# Interface edits in a minibinder against a DNA-binding protein

The target was a DNA-binding protein.

Target sequence: MQAQTEDPELFHSLRDTLKPMNTTKDVAGIGIAEGTLAYWRSTGIGPKFVKVGRTVLYPRETLIAYFRDHVYQSTSEVTNSCPEV

Starting minibinder: SEILRELIEAIDIVAEQENDTPEEARGFLRVASGFVREEAGGLTPRQRRAIRRLLRFARESGFFSRREHSREERRRLRREYRRLRRELLEAIQ

Co-folded model of the target and the binder:
Amino acid sequence: MQAQTEDPELFHSLRDTLKPMNTTKDVAGIGIAEGTLAYWRSTGIGPKFVKVGRTVLYPRETLIAYFRDHVYQSTSEVTNSCPEV
Amino acid sequence: SEILRELIEAIDIVAEQENDTPEEARGFLRVASGFVREEAGGLTPRQRRAIRRLLRFARESGFFSRREHSREERRRLRREYRRLRRELLEAIQ
């Protein structure tokens, strides 16, 4: 089985930046505001996450999968729904 | 390795939670175990044993499921967690 890890340069750099498990602060560091993440969790439309008590952790693999599926949707949604905050 | 240190950071964050449920703990442990399985080839035998021992302890004792333990049981489990965590950090250096 070959694990293809050489995605286009965009996802190669992202994979190198992400931890095995990422806090909301870690994800904010790559450009998604914590408030946006909270909204996505409440509506079920964002990357999958693990919740333990008050802690939310985003596994690297679910973030990569999400961004692969939503690269252009994310840009379009930000433009259409760009919040005041 | 640095990857394993980052996993320890996540484990530490979860270890500091006060009101974990068995379902949440199981979910976290499943993800952590999967990560170790995928990265096993990049770990030394000592590192693999140390991280597997820590995760096995957490799973079998219910360490992250604090609702299931008295205060004294949690204190005892935390001592063992710290011991296993120290062994893992020593294996990483």
């Amino acid at each position: 089985m070959q694990a293809q890890t050489e995605d286009p340069e965009l996802f190669h750099s992202l994979r190198d930046t992400l931890k095995p498990m990422n806090t909301t602060k870690d994800v904010a560091g790559i450009g998604i505001a914590e408030g946006t993440l909270a909204y996505w969790r409440s509506t079920g439309i964002g990357p999958k996450f693990v919740k333990v008590g008050r802690t939310v952790l985003y596994p690297r693999e679910t973030l990569i999968a999400y961004f692969r599926d939503h690269v252009y949707q994310s840009t379009s949604e930000v433009t259409n729904s760009c919040p005041e905050v | 390795s640095e990857i394993l240190r980052e996993l320890i950071e996540a484990i530490d964050i979860v270890a500091e939670q006060e009101n974990d449920t068995p379902e949440e703990a199981r979910g976290f442990l499943r993800v952590a175990s999967g990560f170790v399985r995928e990265e096993a080839g990049g770990l030394t035998p000592r590192q693999r044993r140390a991280i597997r021992r820590l995760l096995r302890f957490a799973r079998e004792s219910g360490f992250f499921s604090r609702r299931e333990h008295s205060r004294e049981e949690r204190r005892r489990l935390r001592r063992e967690y710290r011991r296993l965590r120290r062994e893992l950090l020593e294996a990483i250096q």

All structures and effects described here were computed, by predicting each complex and evaluating its interface, and none was measured.

## 1. Gln17Tyr

Binder Gln17, in the loop after helix 1, lay against target Thr55 and hydrogen-bonded to it. With tyrosine, predicted affinity was lower, so the starting design remained the template. The mutant could not be placed reliably on the target; perhaps the ring was too bulky to reproduce glutamine's hydrogen bond.

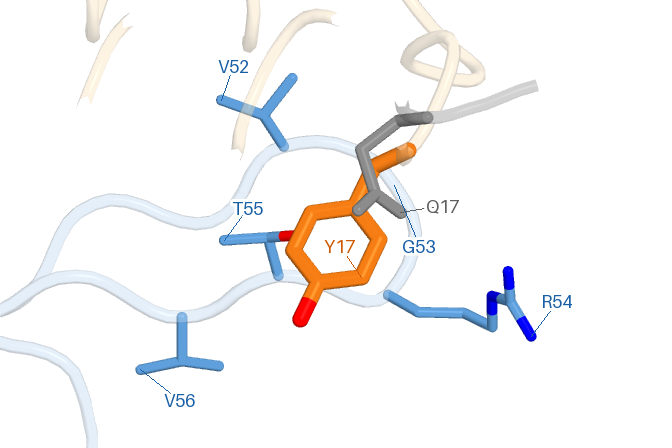
Gln17Tyr overlaid on the template's pose, with the old side chain gray, the new one orange and target Val52 to Val56 blue. Only one of the repeated predictions is pictured each time, with dashes for its possible hydrogen bonds; the text counts only contacts that most of the models share.

## 2. Ile13Tyr

Ile13, on binder helix 1, also rested on target Thr55. The calculation disfavored tyrosine here, and the edit was dropped. No dependable binding mode emerged, which may mean that this spot has room only for a smaller side chain.

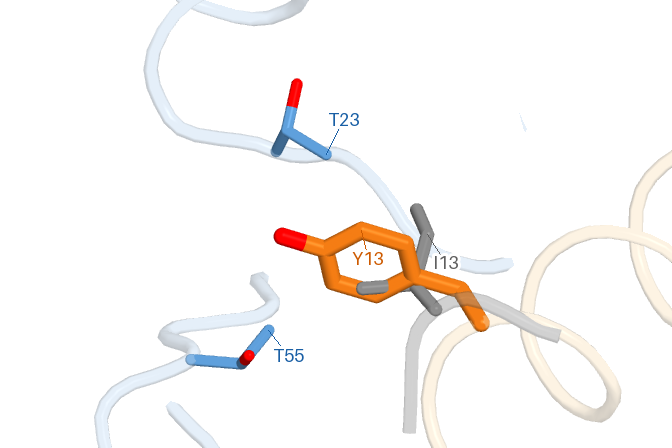
Ile13Tyr beside target Thr23 and Thr55.

## 3. Glu24Ile

Glu24, on binder helix 2, lay along target Lys51 and Val52 and hydrogen-bonded to the Gly53 backbone. Isoleucine was expected to reduce affinity and was not kept. The mutant's position on the target was uncertain, plausibly because a hydrocarbon side chain cannot supply that hydrogen bond.

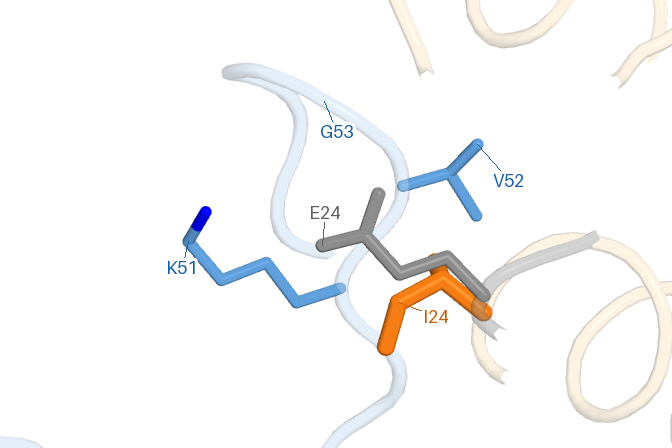
Glu24Ile overlaid on the template's pose, near target Lys51, Val52 and Gly53.

## 4. Phe35Gln

Phe35, on binder helix 2, leaned on target Pro20. The modelled interaction got stronger with glutamine, and this mutant became the template. Gln35 still touched Pro20, but also hydrogen-bonded to its backbone and reached target Glu61 for further packing and hydrogen bonding. The amide probably satisfied polar groups that a phenyl ring could not.

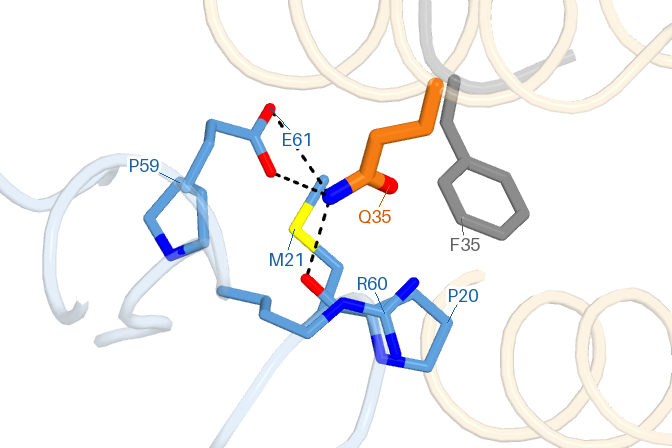
Phe35Gln among target Pro20, Met21, Pro59, Arg60 and Glu61.

## 5. Glu2Arg

Glu2, at the start of binder helix 1, had no persistent contact with the target. Predicted affinity was higher with arginine, and the edit was carried forward. Arg2 hydrogen-bonded to the backbone of target Asp16. Its reach likely helped, as may the switch from negative to positive charge near an aspartate.

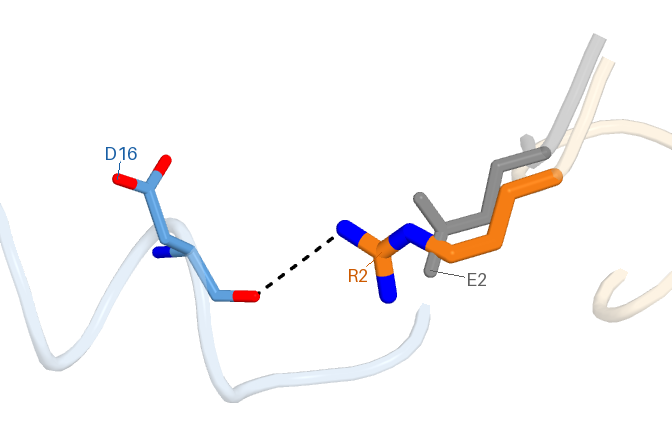
Glu2Arg beside target Asp16.

## 6. Gln17Glu

In the current template, binder Gln17 touched target Thr55 and hydrogen-bonded to both it and the Arg54 backbone. Glutamate was favored by the calculation and joined the template. It preserved those bonds while extending the packing to target Gly53 and Arg54, and binder Phe28 picked up contact with target Val50. Unlike tyrosine, glutamate retains glutamine's shape, and its charge may suit the nearby arginine, although no salt bridge appeared.

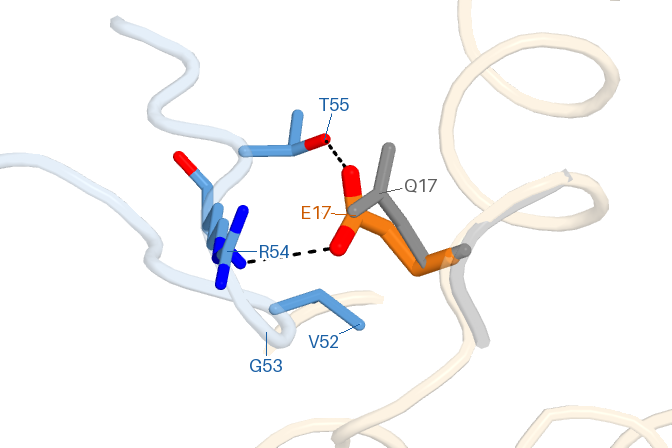
Gln17Glu with target Val52, Gly53, Arg54 and Thr55.

## 7. Glu6Asp

Glu6, on binder helix 1, sat against target Lys19 and Pro20. Shortening it to aspartate left predicted affinity about the same, and the template kept glutamate. Asp6 touched the same residues, suggesting that either acid is long enough.

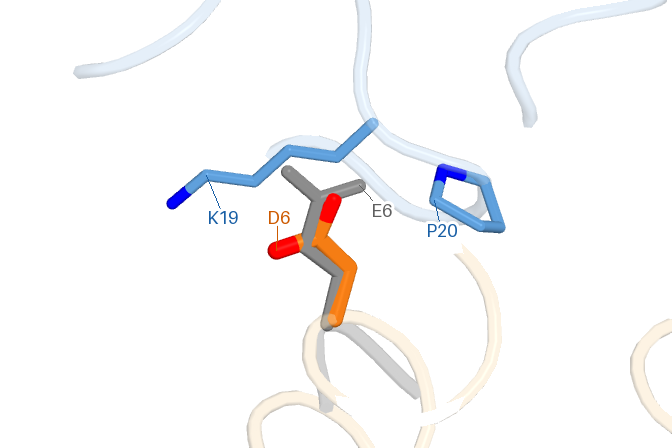
Glu6Asp next to target Lys19 and Pro20.

## 8. Glu9Leu

One turn along the helix, binder Glu9 formed a salt bridge with target Lys19. The leucine mutant was far inferior by the score and was set aside. The prediction settled on no trustworthy arrangement of the complex. Leucine cannot pair with lysine's charge, so the salt bridge probably helped to anchor helix 1.

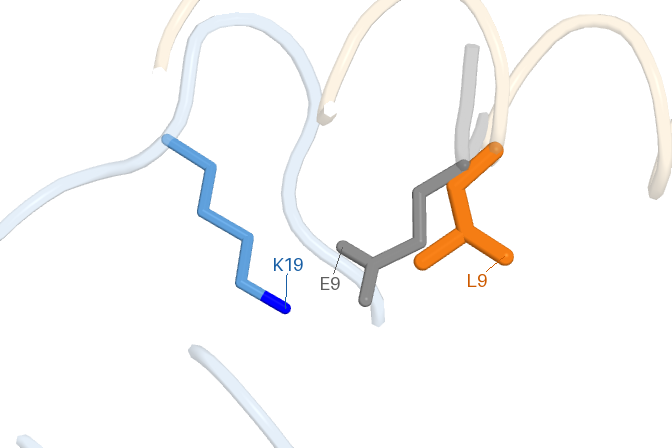
Glu9Leu overlaid on the template's pose, near target Lys19.

## 9. Ile3Phe

Ile3, on binder helix 1, touched target Pro20. Phenylalanine was expected to enhance affinity and was taken into the template. Phe3 had the same partner, so the contacts alone do not explain the gain. Aromatic rings often stack well against proline, which is one possible reason.

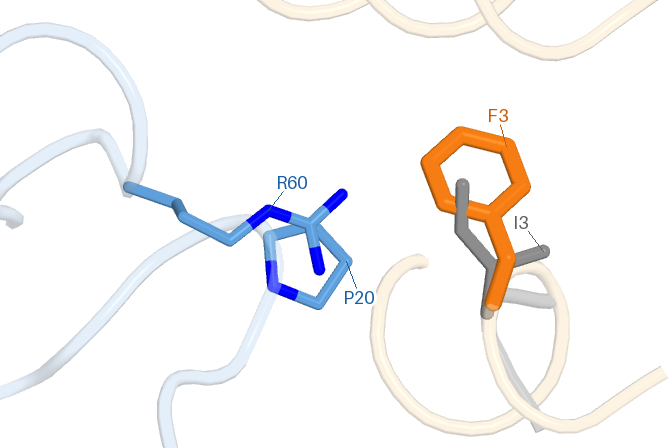
Ile3Phe with target Pro20 and Arg60.

## 10. Glu24Phe

Binder Glu24 still contacted target Lys51 and Val52 and bonded to the Gly53 backbone. With phenylalanine the modelled interaction got much weaker, and glutamate stayed. Phe24 retained only the Lys51 contact. Binder Glu17 also lost its packing and backbone hydrogen bond with target Arg54, and binder Phe28 came away from target Val50. Together with the isoleucine mutant, this suggests that glutamate's hydrogen bond holds the neighboring contacts in place.

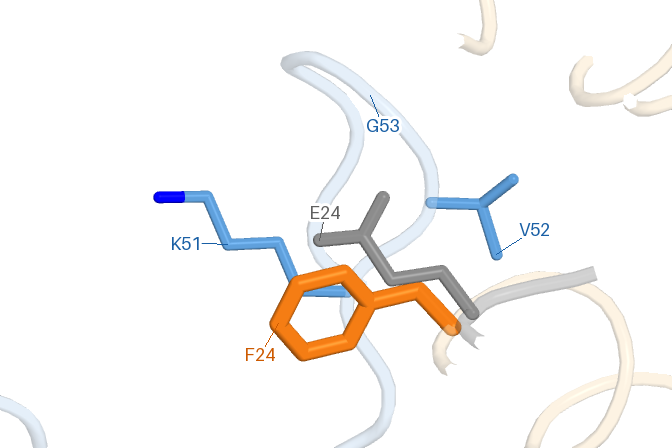
Glu24Phe beside target Lys51, Val52 and Gly53.

## 11. Ala32Gln

Ala32, on binder helix 2, only grazed target Met21. Predicted affinity was lower with glutamine, and the template was unchanged. Gln32 made similarly marginal contact, leaving the loss unexplained, though a larger polar group may be awkward beside methionine.

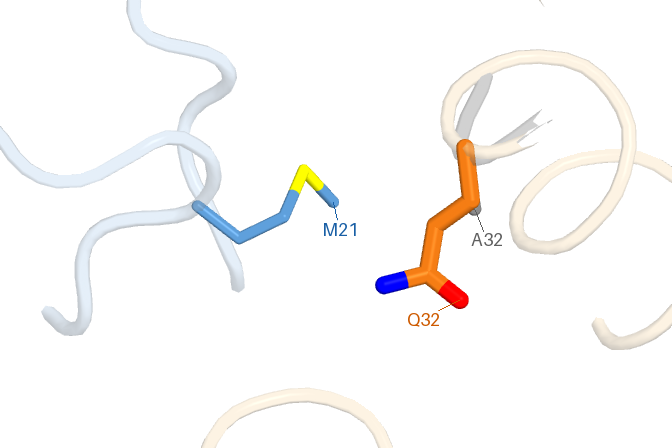
Ala32Gln near target Met21.

## 12. Val31Tyr

Val31, on binder helix 2, nestled against target Met21 and Pro59. The calculation had no clear preference between it and tyrosine, so valine remained. Tyr31 kept Pro59 and reached target Val50, Glu61 and Thr62, but gave up Met21, while binder Phe28 lost its contact with Val50. The gains and losses apparently cancelled.

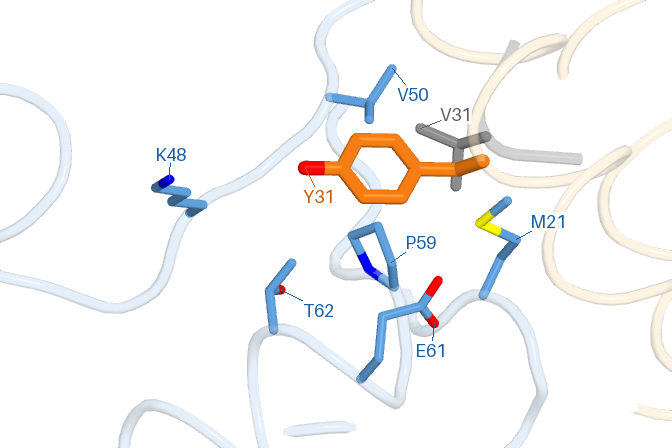
Val31Tyr among target Met21, Val50, Pro59, Glu61 and Thr62.

## 13. Asn19Asp

Asn19, in the binder loop, just brushed target Gly53. Aspartate made little difference to the modelled interaction and was not adopted. Asp19 skimmed target Gly53 and Arg54, probably too loosely for its charge to matter.

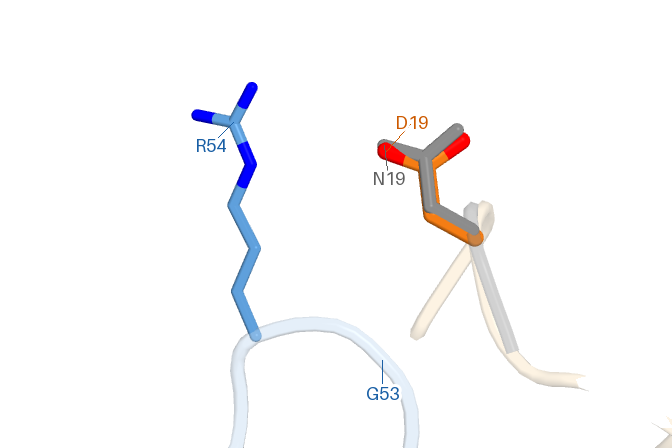
Asn19Asp near target Gly53 and Arg54.

## 14. Asp20Glu

The next binder loop residue, Asp20, rested on target Val52. The glutamate mutant was about level by the score, so the template stood. Glu20 touched the same valine, and its extra length found no new partner.

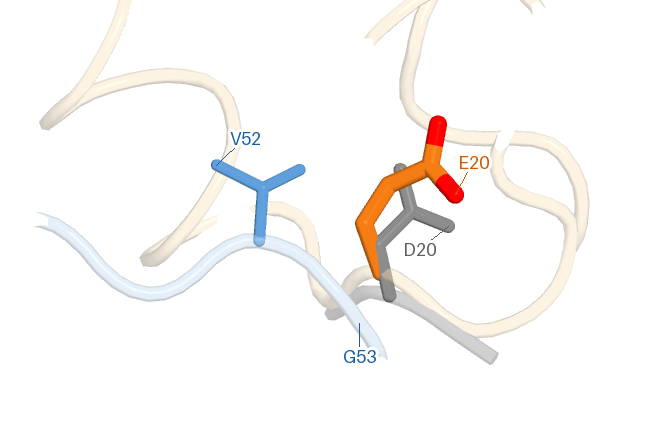
Asp20Glu beside target Val52 and Gly53.

## 15. Gln35Asn

Binder Gln35 bridged the target's Pro20 backbone and Glu61 through hydrogen bonds. Asparagine was expected to reduce affinity, and glutamine was retained. Asn35 still touched Pro20 but lost the hydrogen bonds and the Glu61 contact, and binder Phe28 parted from target Val50. The amide seems to need glutamine's extra methylene to span this gap.

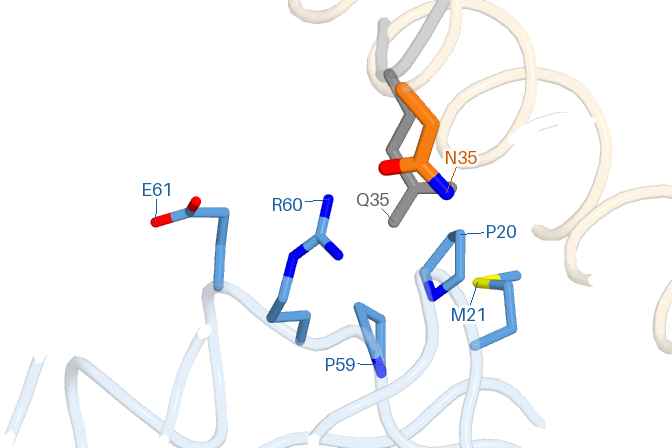
Gln35Asn among target Pro20, Met21, Pro59, Arg60 and Glu61.

## 16. Glu38Arg

Glu38, on binder helix 2, had been near the like-charged target Glu61 in the starting design, but made no lasting contact in the template. Predicted affinity was essentially unchanged with arginine, and the edit was left out. Arg38 did lie against Glu61 and form a salt bridge. The cost of desolvating and ordering a flexible side chain may have offset the attraction.

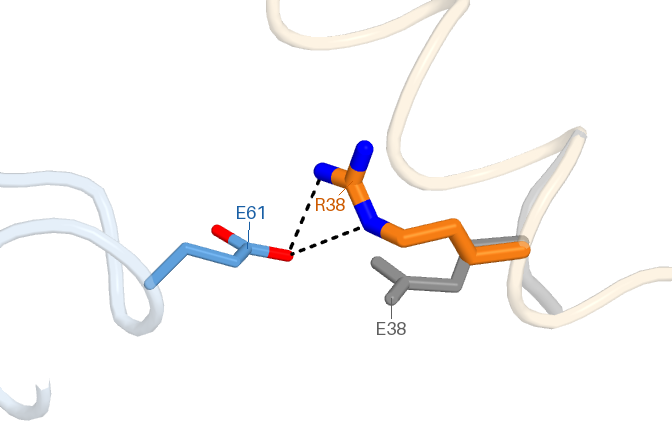
Glu38Arg beside target Glu61.

## The best design and what the target wants

The best design was the mutant from step 9, carrying Glu2Arg + Ile3Phe + Gln17Glu + Phe35Gln. Its predicted affinity was far higher than that of the starting design, and its interface was modelled with confidence.

Final sequence: SRFLRELIEAIDIVAEEENDTPEEARGFLRVASGQVREEAGGLTPRQRRAIRRLLRFARESGFFSRREHSREERRRLRREYRRLRRELLEAIQ

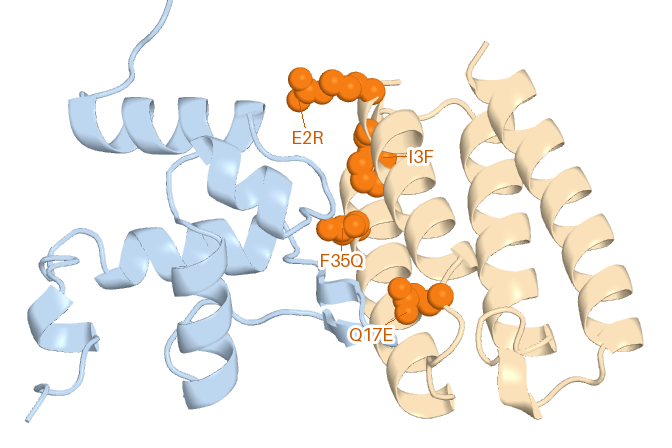
The whole final complex, with the target pale blue, the binder pale orange and the side chains that differ from the start as orange spheres.

The predictions favored a nonpolar center surrounded by well-placed polar contacts. In the center, binder Ala10, Val14, Phe28 and Val31 together covered target Met21, Val50, Val52, Leu57 and Pro59. Of these binder positions only 31 was varied, and extra bulk there brought no net gain. Binder Phe3 and Leu7 covered target Pro20, with phenylalanine preferred over isoleucine at position 3.

Around that center, the calculation favored glutamate at binder position 9 to pair with target Lys19, at 17 to bond to target Thr55 and the Arg54 backbone, and at 24 to bond to the target's Gly53 backbone. It also favored long hydrogen-bond donors: binder Arg2 for the backbone of target Asp16, and binder Gln35 between target Pro20 and Glu61. A salt bridge from binder Glu39 to target Arg60 was present but untested.

The predictions argued against hydrophobic replacements for binder Glu9 and Glu24, tyrosine at 13 or 17, glutamine at 32, and a shorter amide at 35. They were largely indifferent to the edits tried at binder positions 6, 19, 20 and 38, even when one added a salt bridge.